User: The target is a bacterial Activator of Hsp90 ATPase homologue 1/2-like C-terminal domain-containing protein: MNPDLDLSFTRTVDVAPELVWKAWTTPDHLKKWFTPAPWKTIHAEVDLTPGGKFHTVMESPEGERFPNTGCYLEVVPNRKLVWTGALLPGYRPANLGADVPFVFTAIIVLEPSGSGTKYTATVMHSTADGRQKHEAMGFHTGWGKALDQLVALAKTM

The starting nanobody is: QVQLVESGGGLVQAGGSLRLSCTASGRGLELYSFAWFRQAPGKEREFLATVTWAEGSTYYMDSVKGRFTISRDKGKNTVYLQMDSLKPEDTAVYYCTAVLIGYPNPVYWGQGTQVTVSS

Here is the predicted structure of the unmutated complex.
Amino acid sequence: MNPDLDLSFTRTVDVAPELVWKAWTTPDHLKKWFTPAPWKTIHAEVDLTPGGKFHTVMESPEGERFPNTGCYLEVVPNRKLVWTGALLPGYRPANLGADVPFVFTAIIVLEPSGSGTKYTATVMHSTADGRQKHEAMGFHTGWGKALDQLVALAKTM
Amino acid sequence: QVQLVESGGGLVQAGGSLRLSCTASGRGLELYSFAWFRQAPGKEREFLATVTWAEGSTYYMDSVKGRFTISRDKGKNTVYLQMDSLKPEDTAVYYCTAVLIGYPNPVYWGQGTQVTVSS
């Protein structure tokens, strides 16, 4: 954890690590929680291996679509998931446009905590400016809200 | 849905001030942060500043920090960019944008408003 470049939060949630993992790694589940309502994730592809495709399409309430493509870097079933927007599948460096204020690599760590999970999300940025932009653009609230949606989904699984 | 309409651009002398307004229509504005970008002729668009709608948290690029102030008025559904100590280098089309909280790039764009700073 480098506080100058990284954002992180930890929450204990009352769903088992295996359910949290399944919510992240099953496309049909991912589509149900990944984007804050009333936005939707209408498409997801999960090639769950290092260098494998992580692709989602989110859709606005009025039907506009926003694709996001990156790849996984580390996959430890039920324990750790690492993915990045900085690389395309197969680790090809991504060409990001000038309208993209930052890029990040995300680390999701799941630790058993009783019958629940100690959930830690860490996102790493290339610059301190990128970190500050991401925080000011609502990282904590946005990723927290998405986790709330994940937990609600997991309780129905 | 969110629609963004900028106003307040125009011609100003160097050292002067302008206040840009961005009226956001739609529901659920708390899902967004709002950011100003600008694009000078022949240049790429440049991120300037952002404010979260719900919390009012702000961030500024060094190039405008201390000269520009971003704010929002929930009662008027409006985001402002107060621009002081303007320089000819600030001449650009200024865009109001909405960023879904936690997403890396804007999802809604206004049409833009021209700011011209004469020497």

Where does it sit on the target?

Expert: Every structure and outcome here comes from computational prediction, with no binding measured. Numbering is sequential along each chain and follows no antibody scheme.

The nanobody's CDR3 loop lies against target W39, M58, F102 and the stretch from H134 to G142. CDR1 meets target P38, W39 and M137, while CDR2 follows the helix bearing target K133 and A136. Framework R45 forms a salt bridge with target D99.

User: What does V to L at position 99 do?

Expert: Binder V99, in CDR3, rests against target M137. The prediction is essentially unchanged, so the starting sequence remains the working design. Leucine touches the same methionine, and binder P104 picks up target F104, apparently to little effect.

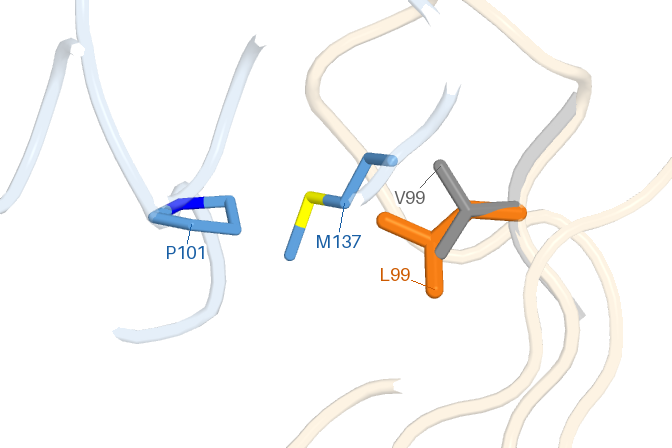
V to L at position 99 near target P101 and M137, with the old side chain gray, the new one orange and target residues blue. These views use one predicted model apiece and draw its polar contacts as dashes; some don't hold up in repeat predictions, and the text doesn't count them.

User: And P to F at position 104?

Expert: This CDR3 proline contacts target F102. The variant performs about equally in silico and is set aside. The new ring reaches target V100, P101, F102 and F104, but binder G102 trades one backbone hydrogen bond for another and binder I101 loses target G138. The gains and losses may cancel.

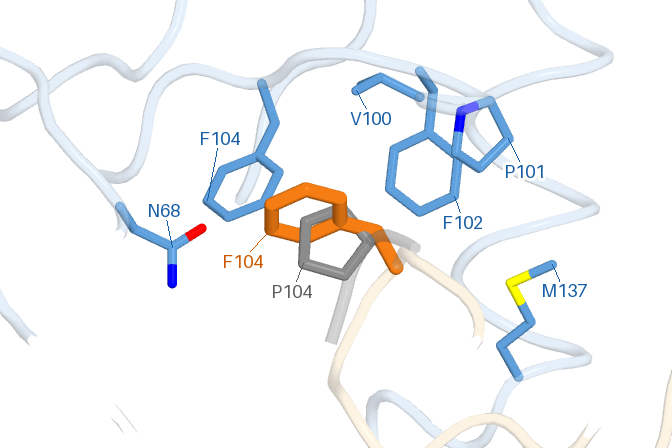
P to F at position 104 among target V100, P101, F102 and F104.

User: What about G to T at position 28 with S to A at position 33?

Expert: Both are in CDR1, where G28 has no steady partner and S33 touches target M137. The pair is predicted to bind more tightly and enters the working design. Binder T28 only grazes target P38, and A33 keeps the methionine contact. Alanine may suit that nonpolar neighbor, or threonine may restrain the loop, but neither swap is tested alone.

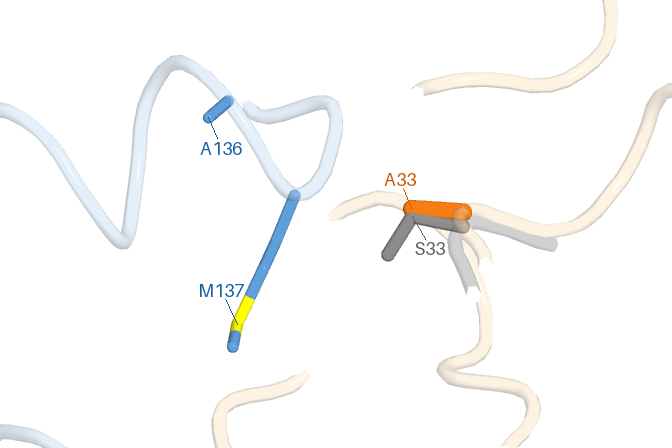
S to A at position 33 beside target A136 and M137.

User: How does Y to F at position 108 fare?

Expert: Binder Y108, in CDR3, touches target W39 and E62 and hydrogen-bonds to the latter. The swap is neutral in silico, so tyrosine stays. Phenylalanine keeps target W39 but loses E62, suggesting that this hydrogen bond contributes little.

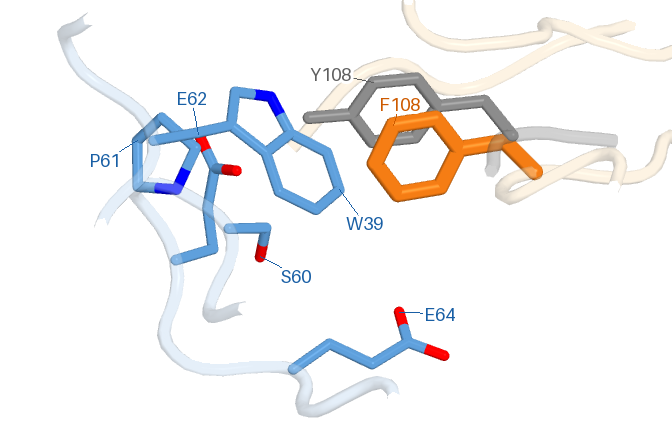
Y to F at position 108 near target W39, E62 and E64.

User: What happens with T to N at position 52?

Expert: Binder T52, in CDR2, skims target A136, M137 and G138. The swap is predicted to stabilize the complex and is carried forward. Asparagine touches them just as lightly, but binder S57 gains a hydrogen bond to the backbone of target A136, and binder T50 shifts onto target M137. Other contacts disappear, including a backbone bond from binder G102, so the benefit may be an indirect effect of repositioning CDR2.

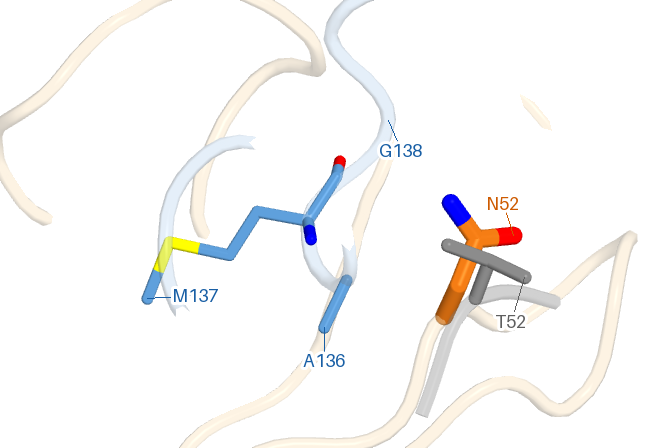
T to N at position 52 beside target A136, M137 and G138.

User: And P to A at position 104?

Expert: The proline leans on target F102. Predicted binding hardly moves, and the working design keeps proline. Alanine makes the same contact. With phenylalanine also tolerated, this position seems undemanding about size.

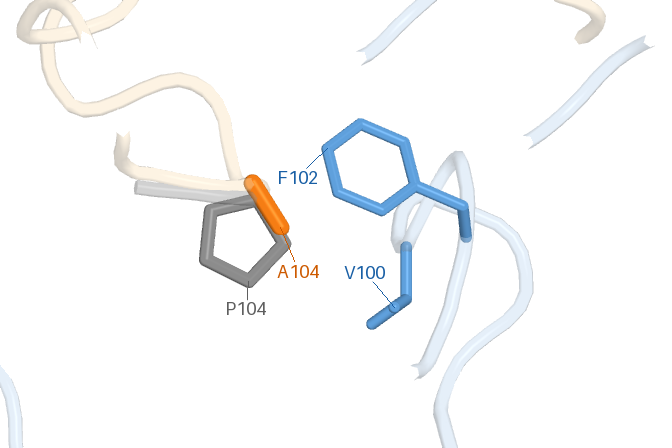
P to A at position 104 near target V100 and F102.

User: What does I to Q at position 101 do?

Expert: Binder I101, in CDR3, covers target G138, T141 and G142. This variant is predicted to bind more weakly, so isoleucine stays. Glutamine retains only target G138. Glycines leave a shallow surface that a branched, nonpolar side chain probably covers better than a flexible, polar one.

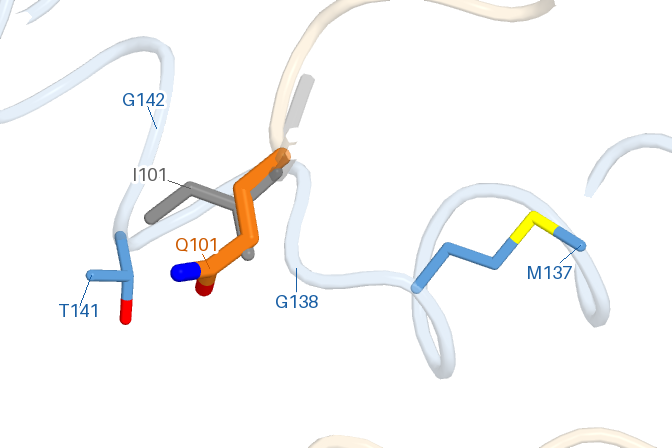
I to Q at position 101 with target G138, T141 and G142.

User: How about V to F at position 99?

Expert: The valine's partner is target M137. Phenylalanine outperforms it in silico and joins the working design. The ring touches both target M137 and P101, while binder F47 gains target P101 and binder P106 gains target D99. It plausibly spans a gap between target helix and loop that valine and leucine leave open.

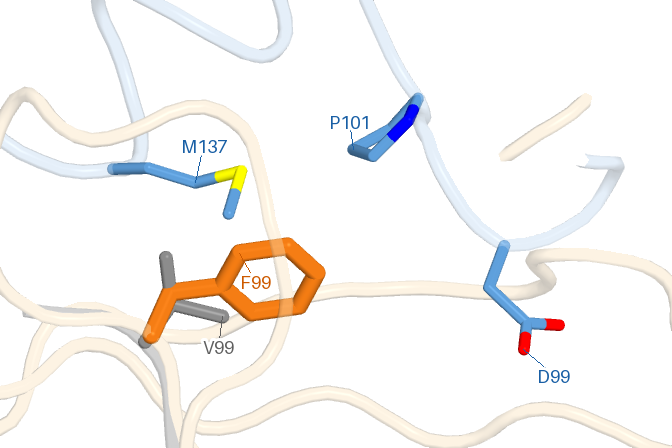
V to F at position 99 near target D99, P101 and M137.

User: What about F to Y at position 99 with Y to F at position 103?

Expert: Binder F99 touches target P101 and M137, while Y103, also in CDR3, meets target M58 and hydrogen-bonds to target N68. The prediction comes out about level, and neither swap is kept. Binder Y99 adds a hydrogen bond to the backbone of target D99, and binder F103 gives up N68 to lie against target T35 and M58. These changes may offset each other.

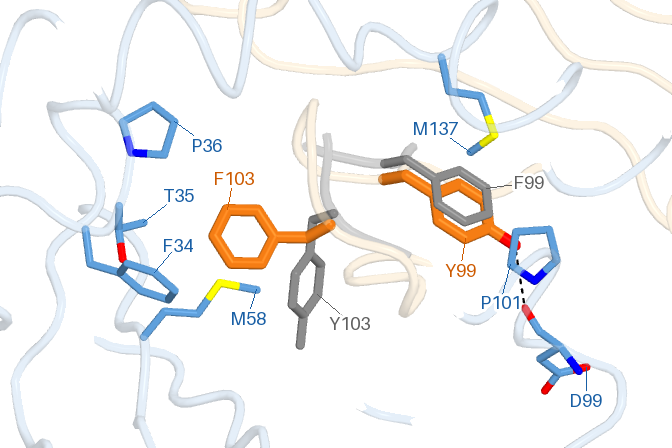
F to Y at position 99 and Y to F at position 103, with target T35, M58, D99 and M137.

User: And T to R at position 58?

Expert: This CDR2 threonine only brushes target A136. The swap is expected neither to help nor to hurt, and is dropped. Arginine is equally peripheral, apparently finding no partner for its charge.

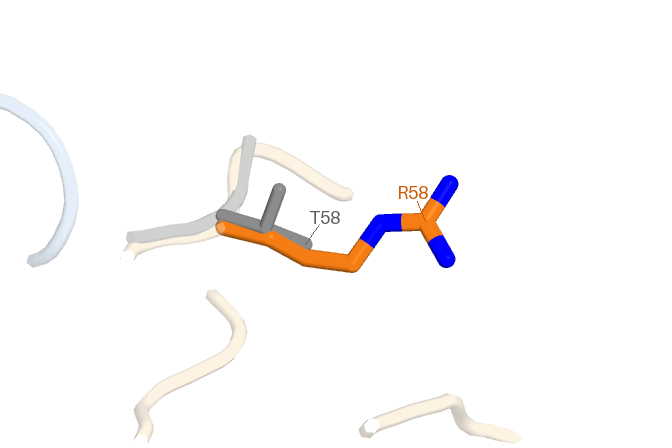
T to R at position 58, with no target residue close enough to draw.

User: What comes of T to V at position 50 with L to Y at position 100?

Expert: Binder T50 in CDR2 contacts target M137, and binder L100 in CDR3 contacts target W39 and M58. The trial roughly ties in silico, leaving the working design unchanged. Both replacements keep those partners, and tyrosine hydrogen-bonds to the backbone of target P36 and A37. Binder V2, G102 and Y103 lose hydrogen bonds, however, which may balance the gain.

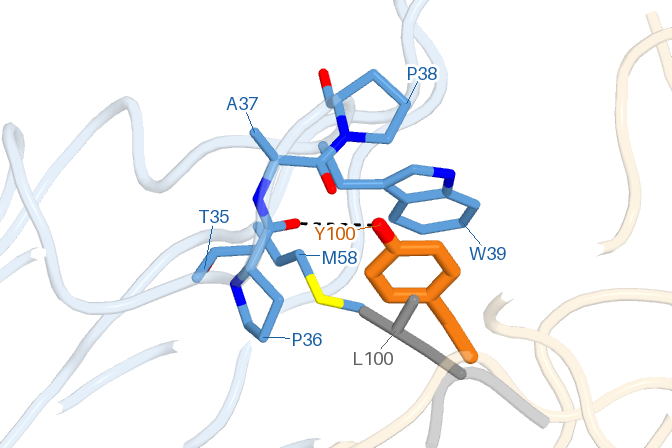
L to Y at position 100 near target P36, A37, W39 and M58.

User: How about L to P at position 31 with T to Y at position 50?

Expert: Binder L31, in CDR1, touches target K145, and binder T50 touches target M137. The pair underperforms by a wide margin in silico and is discarded. Proline merely grazes target P38. Tyrosine reaches target K133 and M137, while binder F47 and Y59 each lose a contact. Proline could distort CDR1, or the large ring could displace its neighbors, and this trial cannot separate the two.

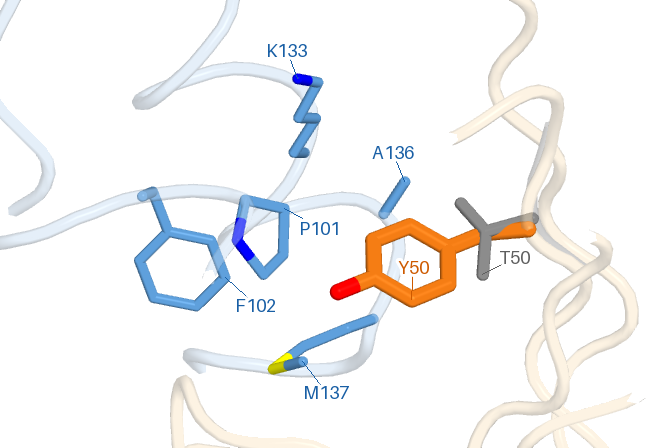
T to Y at position 50 near target P101, K133 and M137.

User: What about F to R at position 99 with Y to F at position 103?

Expert: Binder F99 still lies against target P101 and M137, and binder Y103 against target M58 and N68. Together the swaps are expected to help, and both enter the working design. Arginine keeps its predecessor's partners and hydrogen-bonds to the backbone of target D99. Binder F103 now sits among target F34, F104 and W143, an aromatic pocket that should suit a ring without a hydroxyl.

The earlier pairing with tyrosine at 99 differs only there, so arginine makes the difference between the two. Tyrosine also bonds to that backbone, so arginine's edge may come from its charge near target D99, or from letting binder F103 settle into the pocket.

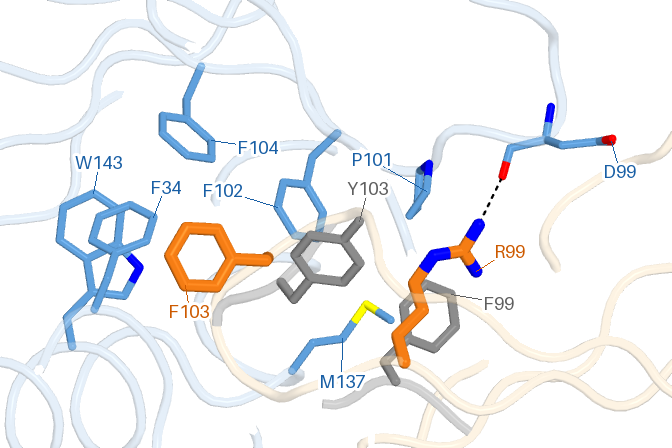
F to R at position 99 and Y to F at position 103, with target F34, D99, F104 and W143.

User: What does N to Y at position 105 do?

Expert: In the working design, this CDR3 asparagine hydrogen-bonds to target N68 and the backbone of target P67. The swap is predicted to destabilize the complex greatly, so asparagine stays. Tyrosine rests against target M58 and F66 and makes neither bond. Nonpolar contact seems a poor substitute for a small, well-placed amide.

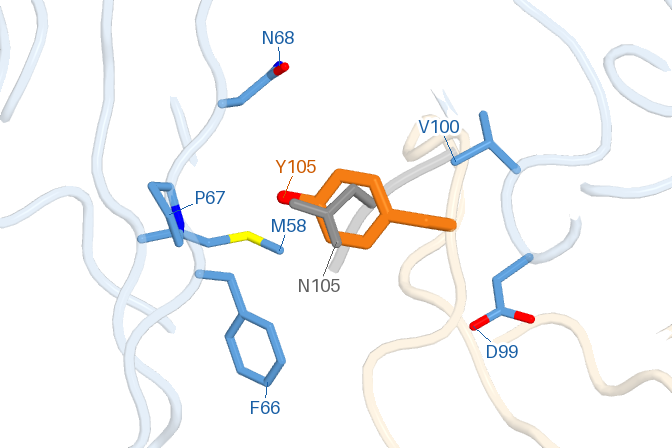
N to Y at position 105 near target M58, F66, P67 and N68.

User: And I to A at position 101 with N to D at position 105?

Expert: Binder I101 covers target M137, G138, T141 and G142, while binder N105 bonds to target P67 and N68. The variant is predicted to bind far more weakly and is not kept. Alanine scarcely reaches its patch, and aspartate only brushes target N68. Alanine is probably too short, and aspartate's side chain lacks the amide's hydrogen-bond donor, though each swap's share of the loss is unknown.

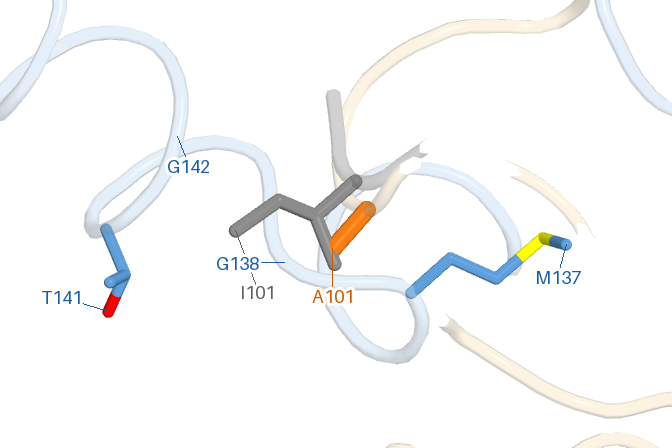
I to A at position 101 with target M137, G138, T141 and G142.

User: How does T to Y at position 50 fare with F to Y at position 103?

Expert: Binder T50 touches target M137, and binder F103 occupies the aromatic pocket. This combination is expected to hurt badly, so the working design stands. Binder Y50 spreads across target P101, K133 and M137, and binder F47 loses its contact with that proline. Binder Y103 shifts to target T35, P36 and M58, hydrogen-bonding to the backbone of target F34. Crowding at 50, leaving the pocket, or both could be responsible.

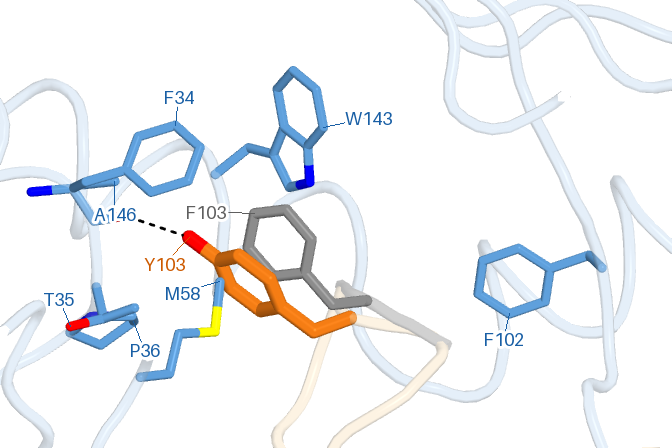
F to Y at position 103 near target F34, T35, P36, M58 and W143.

User: What about F to N at position 103?

Expert: The phenylalanine contacts target F34, F104 and W143. Asparagine underperforms in silico and is not adopted. It makes only glancing contact with target M58 and F102, and binder R99 and N105 lose their bonds to the target backbone. The ring probably both fills the pocket and steadies CDR3.

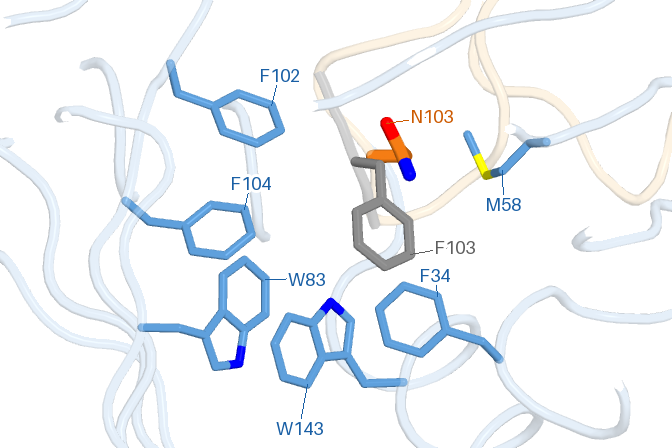
F to N at position 103 among target F34, M58, F102, F104 and W143.

User: Which design is best overall, and what does this target want?

Expert: The best carries T28, A33, N52, R99 and F103, and far outperforms the start in silico, with a confidently predicted interface: QVQLVESGGGLVQAGGSLRLSCTASGRTLELYAFAWFRQAPGKEREFLATVNWAEGSTYYMDSVKGRFTISRDKGKNTVYLQMDSLKPEDTAVYYCTARLIGFPNPVYWGQGTQVTVSS

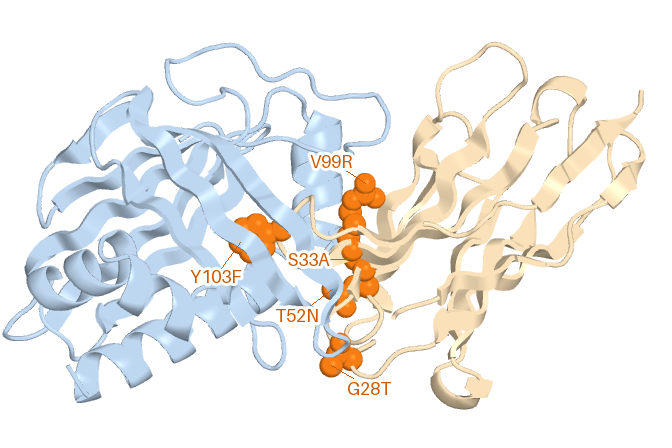
The whole final complex, with the target pale blue, the binder pale orange and side chains that differ from the start as orange spheres.

The predictions favor an interface carried by CDR3. They prefer arginine at 99 beside target D99, and a branched, nonpolar isoleucine at 101 over target G138 and G142. At 103 they favor phenylalanine, alongside that arginine, in the pocket of target F34, F104 and W143. At 105 they favor a small neutral amide bonding to target P67 and N68. Binder N52 and the T28 and A33 pair add support, while positions 58, 104 and 108 tolerate the swaps tried.

The predictions argue against polar amides at 101 or 103 and a bulky ring at 105. Tyrosine at 50, proline at 31, alanine at 101 and aspartate at 105 also look unfavorable, though each appears only in paired swaps. Extra contacts alone often bring no predicted gain, so the safer course is to preserve the fit and hydrogen bonds of CDR3.